# Interface edits in a nanobody designed against an Asticcacaulis MIT domain-containing protein

Target sequence: MVDQAVNAYNEGIDAEENGRYADACSRYRYAADRFESAIYSLVGQPMQTEEQREGVKAYAEHLQENVDSAKANAREVCGKS

Starting nanobody: QVQLVESGGGSVQAGGSLRLSCAASGKISRVKTMGWFRQAPGKEREGVAALNLSDGSTYYADSVKGRFTVSLDNAKNTVYLQMNSLKPEDTALYYCAAARAFLRGGLSVSDYDYWGQGTQVTVSA

Predicted starting complex, target first:
Amino acid sequence: MVDQAVNAYNEGIDAEENGRYADACSRYRYAADRFESAIYSLVGQPMQTEEQREGVKAYAEHLQENVDSAKANAREVCGKS
Amino acid sequence: QVQLVESGGGSVQAGGSLRLSCAASGKISRVKTMGWFRQAPGKEREGVAALNLSDGSTYYADSVKGRFTVSLDNAKNTVYLQMNSLKPEDTALYYCAAARAFLRGGLSVSDYDYWGQGTQVTVSA
């Protein structure tokens, strides 16, 4: 899921830089969806220690920042297509 | 726009240590990779270290592995380059760089979107 999100996000950057705004819009929205799915998969797993819980929380916050970035990029380019 | 300001450069004798800082400001939430580069007089700018913000992975040029460490302080939006066991050949102008894309490796100049103005590091024999 995270690999798919990262690849789509980078494809969105490339499309945007080349003026392909419809493609960029689609890639950013897909990236946001894949980052969100990764968060749900991550927080649904059993956690046995406080160290595991702290690690999961930090990683989920990081993934949420990527969701927010992908959505912000989408908002900027989807109106241009 | 992202603004990058390097600091921490200076003069040191061989074997010494320095820590460079790169303070980032502006639309920093969209930066996904940070890198350190250097350029000695008469030479091409070369990648030194990179930090991928998606998973925290780091990459180093072979010439600095084991001596340099890149790290991030999220609270200060600052990337550091700890340089230990410095050699005269490490003398260069050091640049911080940032990319909107998630880079693998991240030691290629052409992959970076934003650049600082550089901080000088001079290592005396």
């Amino acid at each position: 899921m995270v690999d798919q999100a990262v690849n789509a996000y980078n494809e969105g950057i490339d499309a945007e830089e080349n003026g392909r705004y419809a493609d960029a819009c689609s890639r950013y929205r897909y990236a946001a969806d894949r980052f969100e799915s990764a968060i749900y998969s991550l927080v649904g797993q059993p956690m046995q220690t406080e160290e595991q819980r702290e690690g999961v929380k930090a990683y989920a916050e990081h993934l949420q920042e990527n969701v927010d970035s992908a959505k912000a990029n989408a908002r900027e380019v989807c109106g241009k297509s | 726009q992202v603004q990058l300001v390097e600091s921490g450069g200076g003069s040191v004798q061989a074997g010494g240590s320095l820590r460079l800082s790169c303070a980032a400001s502006g639309k920093i939430s969209r930066v996904k990779t940070m890198g350190w580069f250097r350029q000695a007089p008469g030479k091409e700018r070369e990648g030194v270290a990179a930090l991928n913000l998606s998973d925290g992975s780091t990459y180093y040029a072979d010439s600095v592995k084991g001596r340099f460490t890149v790290s991030l302080d999220n609270a200060k939006n600052t990337v550091y380059l700890q340089m230990n066991s410095l050699k005269p050949e490490d003398t260069a102008l050091y640049y911080c760089a940032a990319a909107r894309a998630f880079l693998r490796g991240g030691l290629s100049v052409s992959d970076y979107d934003y650049w600082g103005q550089g901080t000088q590091v001079t290592v005396s024999a």

The site lies on the target's helices. The starting binder's CDR1 meets target Y9, N66, S69, N73 and E76, CDR2 meets H62, and CDR3 reaches V6, Y9, N10, I13, E16, F35 and N66. Numbering is sequential along each chain and follows no antibody scheme. All structures and binding outcomes are predictions, with no affinity measurements behind them.

## Mutant 1. R30S + F102Y

With R30S + F102Y, the starting design becomes a far weaker predicted binder. Binder R30 pairs with target E76 and hydrogen-bonds to N73, while binder F102 rests against target V6, Y9, F35 and N66. The mutant has no reliable pose, and either the lost charge or the added hydroxyl could be responsible.

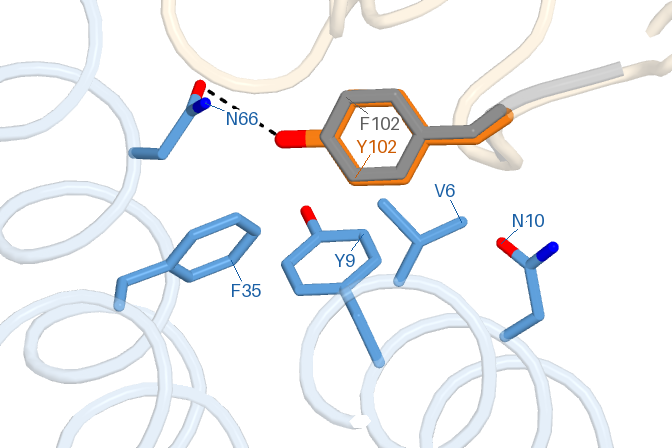
F102Y near target V6, Y9, N10, F35 and N66, with the old side chain gray, the new one orange and target residues blue. Throughout, dashed lines are the polar contacts of just the one model drawn; the text counts only contacts that most of the models share.

## Mutant 2. R100E + F102T

Predicted binding after R100E + F102T is sharply reduced, and the placement becomes uncertain. Binder R100 lies against target I13 and forms a salt bridge with E16, which glutamate could repel. Threonine also removes the ring at 102, so the effects cannot be separated here.

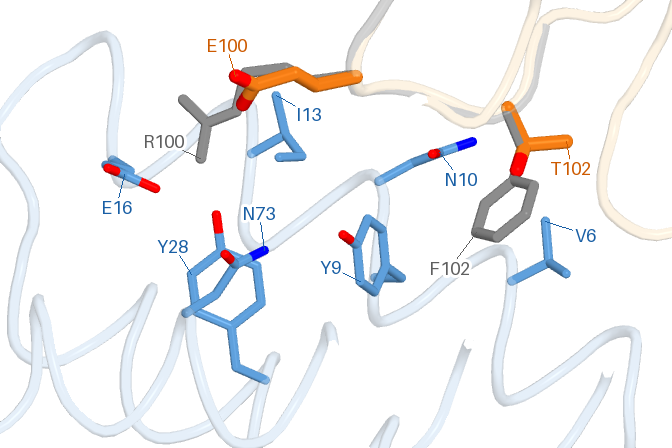
R100E + F102T laid onto the earlier design's pose, near target V6, Y9, N10, I13 and E16.

## Mutant 3. F102L

Per the model, F102L greatly lowers affinity, leaving no dependable pose. Leucine is still hydrophobic, so the patch around target V6, Y9 and F35 appears to need phenylalanine's larger, flat ring.

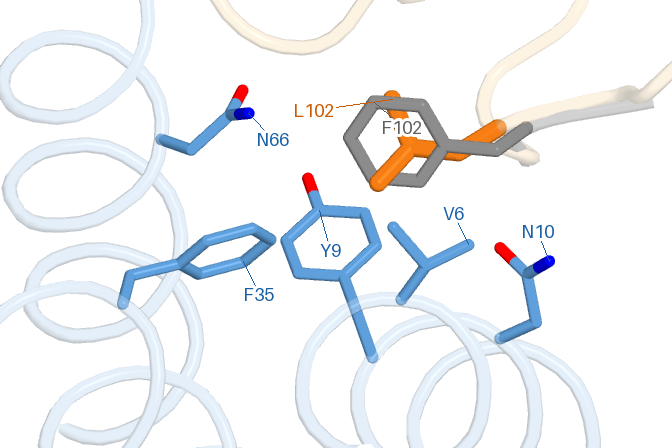
F102L near target V6, Y9, N10, F35 and N66.

## Mutant 4. L53Y + S54T

The L53Y + S54T change leaves predicted affinity about the same. Both CDR2 positions lose backbone hydrogen bonds to target H62 and only graze the surface. New salt bridges, from binder K27 to target E76 and binder R30 to target E16, may compensate.

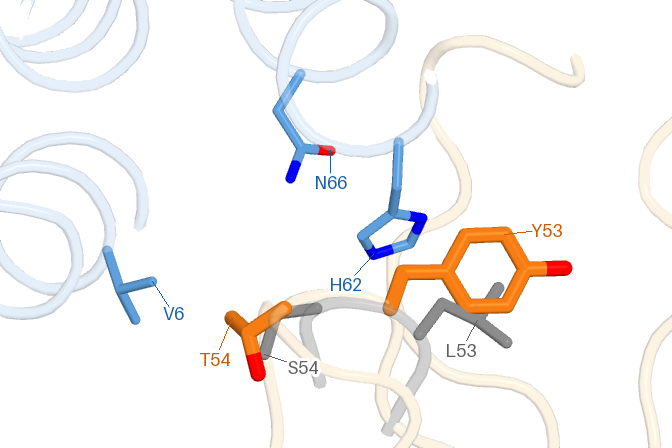
L53Y + S54T near target V6, H62 and N66.

## Mutant 5. S54G + R100N

The predicted effect of S54G + R100N is strongly unfavorable, and no convincing complex forms. Asparagine cannot keep the salt bridge to target E16, and glycine may loosen the loop that hydrogen-bonds to target H62.

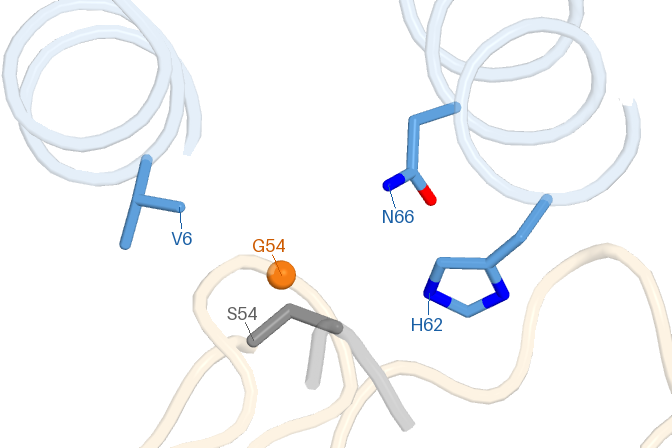
S54G near target V6, H62 and N66.

## Mutant 6. S54G + F102P

Swapping in S54G + F102P gives a much weaker predicted binder with no settled pose. Proline removes both the aromatic ring and the backbone NH at a position whose backbone hydrogen-bonds to target N10. The glycine's share is unknown.

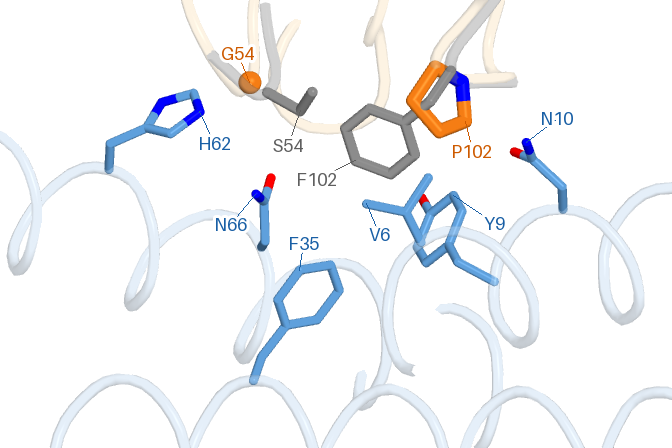
S54G + F102P laid onto the earlier design's pose, near target V6, Y9, N10, F35, H62 and N66.

## Mutant 7. F102T

Modelled binding after F102T is greatly reduced, again without a trustworthy pose. Small, polar threonine presumably cannot cover the target's hydrophobic patch, and this edit alone could account for mutant 2.

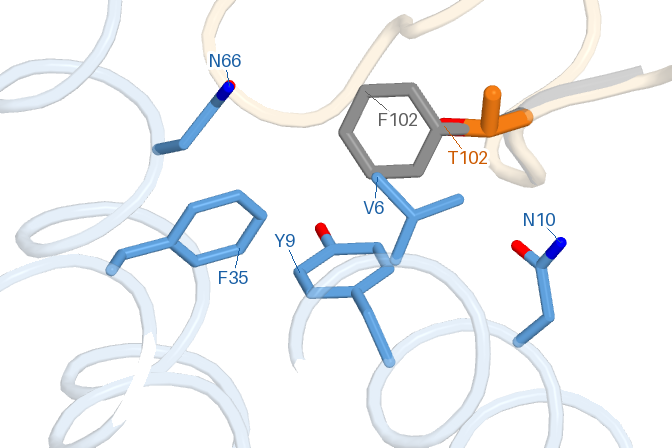
F102T laid onto the earlier design's pose, near target V6, Y9, N10, F35 and N66.

## Mutant 8. S54T

Per the model, S54T barely alters affinity. The backbone hydrogen bond to target H62 gives way to light contact with H62 and N66, while binder K27 gains a salt bridge to target E76, as in mutant 4.

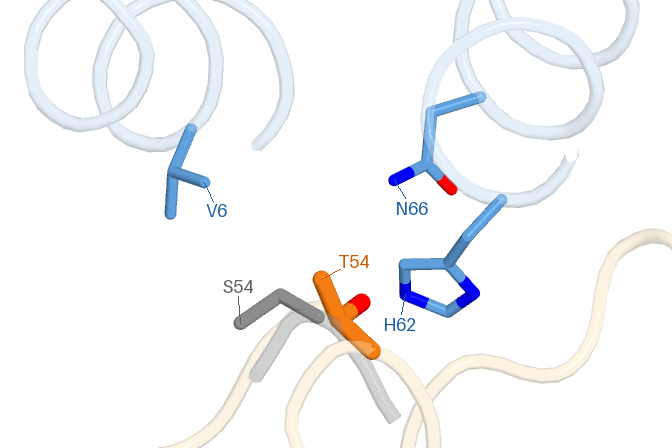
S54T near target V6, H62 and N66.

## Mutant 9. R30K

The R30K change has little effect on predicted affinity. Lysine keeps the salt bridge to target E76 but drops the hydrogen bond to N73, and binder S54 releases target H62. Neither hydrogen bond seems essential.

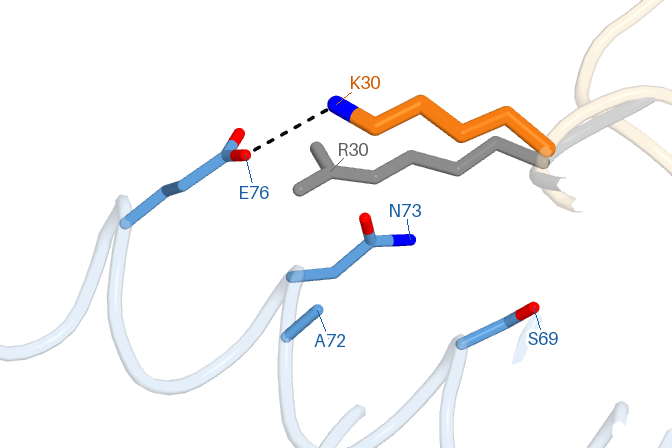
R30K near target S69, A72, N73 and E76.

## Mutant 10. A101R

The predicted effect of A101R is favorable. Alanine only brushes target N10, whereas arginine lies along N10 and I13 and forms salt bridges with D14 and E17. Its long chain and positive tip plausibly suit this hydrophobic spot bordered by acids. This mutant becomes the best design so far.

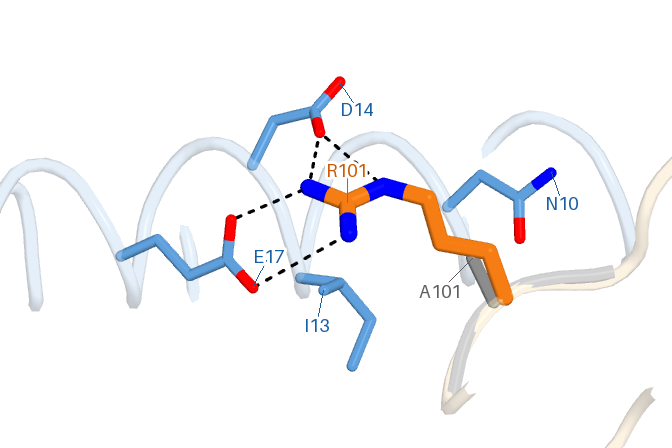
A101R near target N10, I13, D14 and E17.

## Mutant 11. K32P

With K32P, the nanobody is predicted to bind much like the best design so far. Proline keeps lysine's packing against target Y9 but loses its hydrogen bonds to N66 and S69. Binder S29 releases target S69, and binder R30 trades target N73 and E76 for H62 and E65, a rearrangement that may offset the losses.

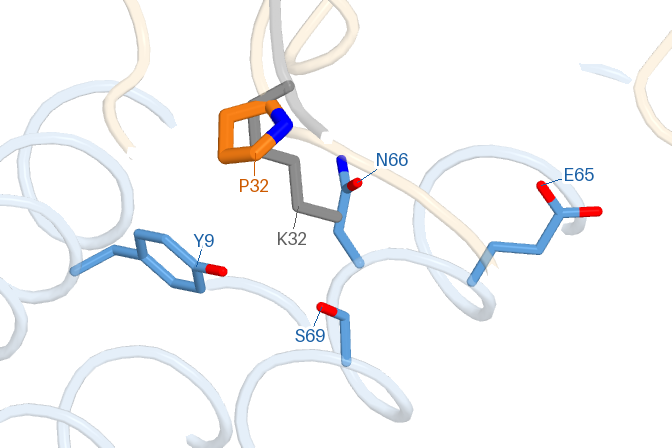
K32P near target Y9, E65, N66 and S69.

## Mutant 12. K32R

Predicted binding after K32R is improved, and the edit joins A101R. Arginine retains the contact with target Y9 and the hydrogen bond to N66, and packs against S69 where lysine hydrogen-bonded. Binder S54 and framework N74 gain hydrogen bonds to target N66 and E65, respectively, suggesting that the broader side chain helps seat its surroundings.

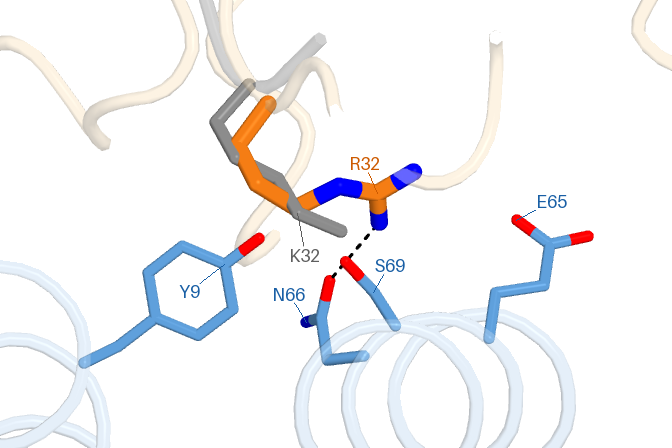
K32R near target Y9, E65, N66 and S69.

## Mutant 13. R32E

Per the model, R32E lowers affinity sharply. Glutamate packs against and hydrogen-bonds to target Y9 but lets go of N66 and S69, and the new bonds from binder S54 and N74 vanish. Since uncharged proline is tolerated here, a negative charge facing an acidic target is the likelier problem.

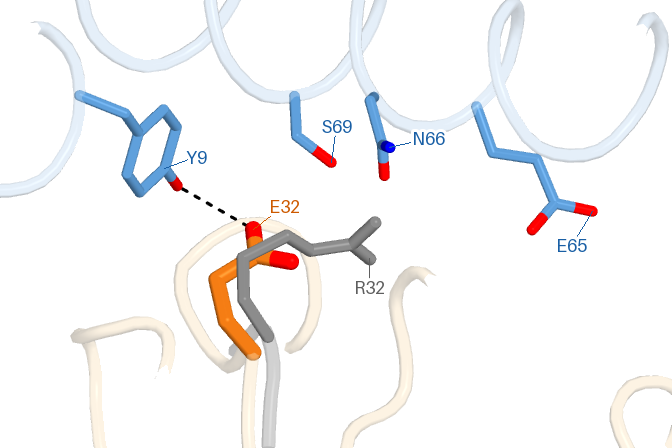
R32E near target Y9, E65, N66 and S69.

## Mutant 14. L53I

The L53I change decreases predicted affinity. Leucine now only skims target N66. Isoleucine makes a backbone hydrogen bond to target H62, and binder F102 adds packing on target N10, but binder R32 loses target S69 and binder S54 loses target N66. Branching close to the backbone may shift the loop unfavorably.

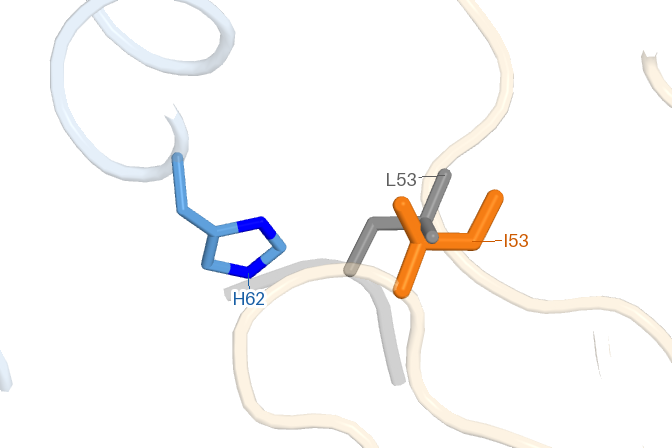
L53I near target H62.

## Mutant 15. S54T + R101H

The predicted effect of S54T + R101H is unfavorable. Threonine preserves the backbone bond to target N66. Histidine still covers target N10 and I13 but replaces both salt bridges with a hydrogen bond to D14, while binder R100 switches from target E16 to E17. S54T is neutral in the starting design, so the lost charge at 101 is the likelier cause.

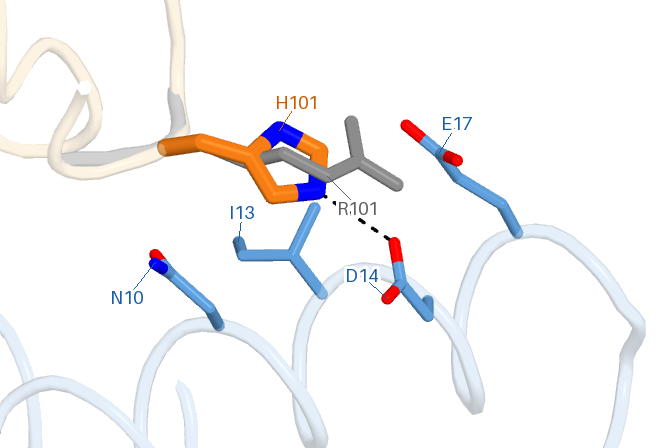
R101H near target N10, I13, D14 and E17.

## Mutant 16. F102Q

Swapping in F102Q yields a far weaker predicted binder. Glutamine retains target V6, Y9 and the backbone bond to N10 but no longer packs against F35 or N66. An added hydrogen bond from binder S54 to target N66 does not compensate, again pointing to the ring's importance.

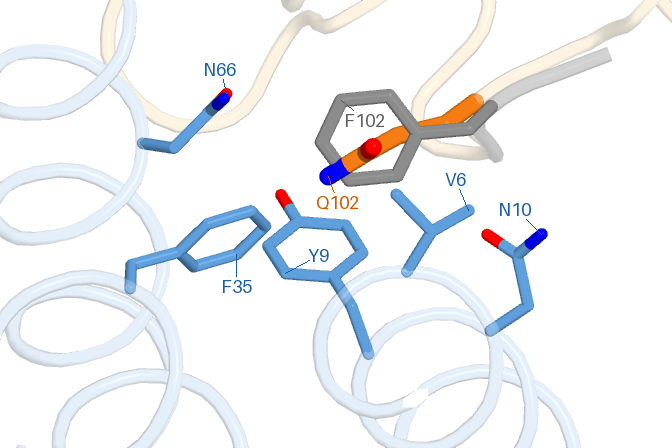
F102Q near target V6, Y9, N10, F35 and N66.

## Mutant 17. S29F + L53K

Modelled binding after S29F + L53K is improved, and both edits are carried forward. Phenylalanine keeps the backbone bond to target S69 and spreads over S69, A72, N73 and E76. Position 53 goes from grazing target N66 to backbone hydrogen bonds with H62 and N66, and binder R100 takes over target N73 from binder R30. Either edit, or both, could supply the gain.

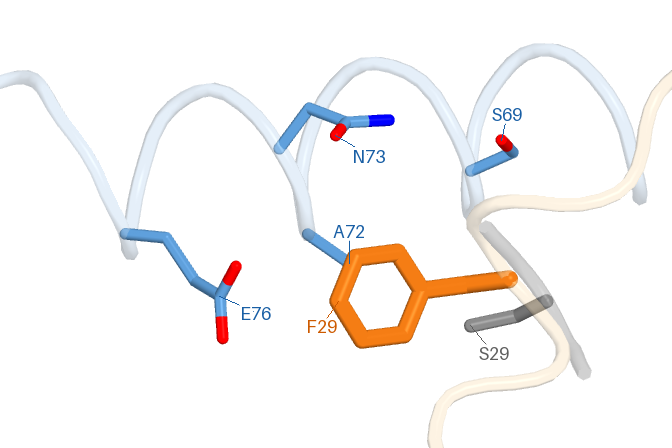
S29F near target S69, A72, N73 and E76.

## Mutant 18. R100N

Per the model, R100N leaves affinity essentially unchanged. Asparagine stays against target I13 but loses E16 and N73. Binder R30 picks up the salt bridge to target E16, and binder D55 adds a backbone bond to target H62. The large drop in mutant 5 may therefore reflect S54G, or that design's sparser interface.

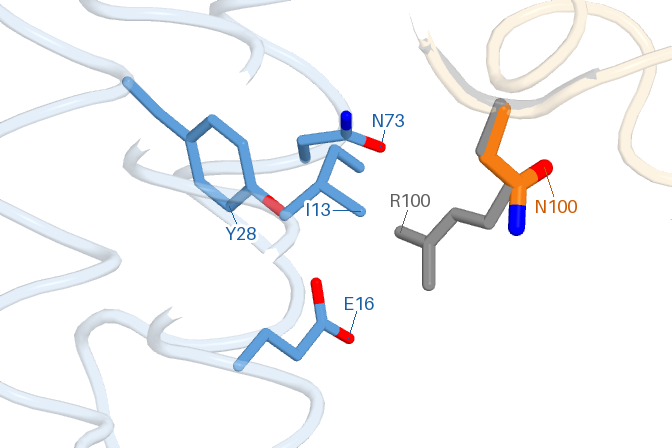
R100N near target I13, E16, Y28 and N73.

## Mutant 19. G56A

The G56A change does not appreciably alter predicted affinity. Glycine and alanine both make only marginal contact with target H62, so the added methyl group seems to have little to do.

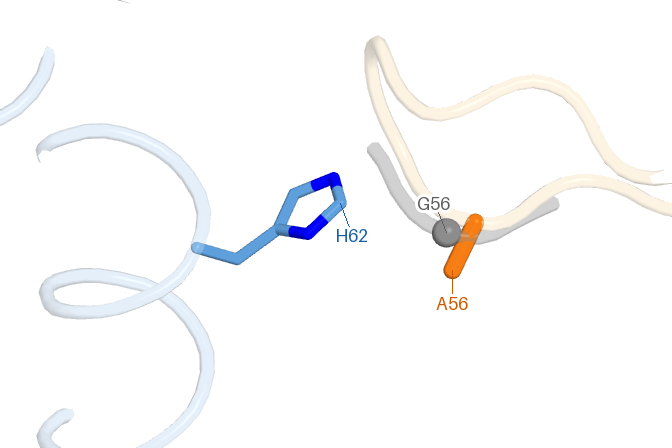
G56A near target H62.

## The best design and what the target favors

Mutant 17, carrying S29F + K32R + L53K + A101R, is the best overall. It has a confidently modelled interface and is predicted to bind far better than the starting design.

Final nanobody: QVQLVESGGGSVQAGGSLRLSCAASGKIFRVRTMGWFRQAPGKEREGVAALNKSDGSTYYADSVKGRFTVSLDNAKNTVYLQMNSLKPEDTALYYCAAARRFLRGGLSVSDYDYWGQGTQVTVSA

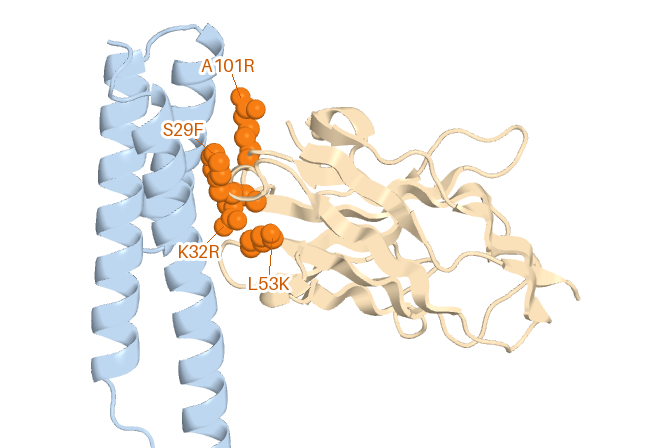
The whole final complex, with the target pale blue, the binder pale orange and side chains that differ from the start as orange spheres.

The predictions favor phenylalanine at binder position 102, against target V6, Y9, F35 and N66. They also favor arginine at binder 101, reaching target D14 and E17, and at binder 32, beside target Y9, N66 and S69. Binder F29, covering target S69, A72, N73 and E76, and binder K53, with its backbone toward target H62 and N66, are supported only as a pair.

Binder K27, R30 and R100 supply further positive charge opposite target E76 and E16, although lysine can serve at 30 and asparagine at 100 in the designs where they are tried alone. Threonine at binder 54 and alanine at 56 are tolerated. The predictions argue against non-aromatic residues at binder 102, glutamate at 32 and isoleucine at 53, and less directly against giving up the positive charge at 101.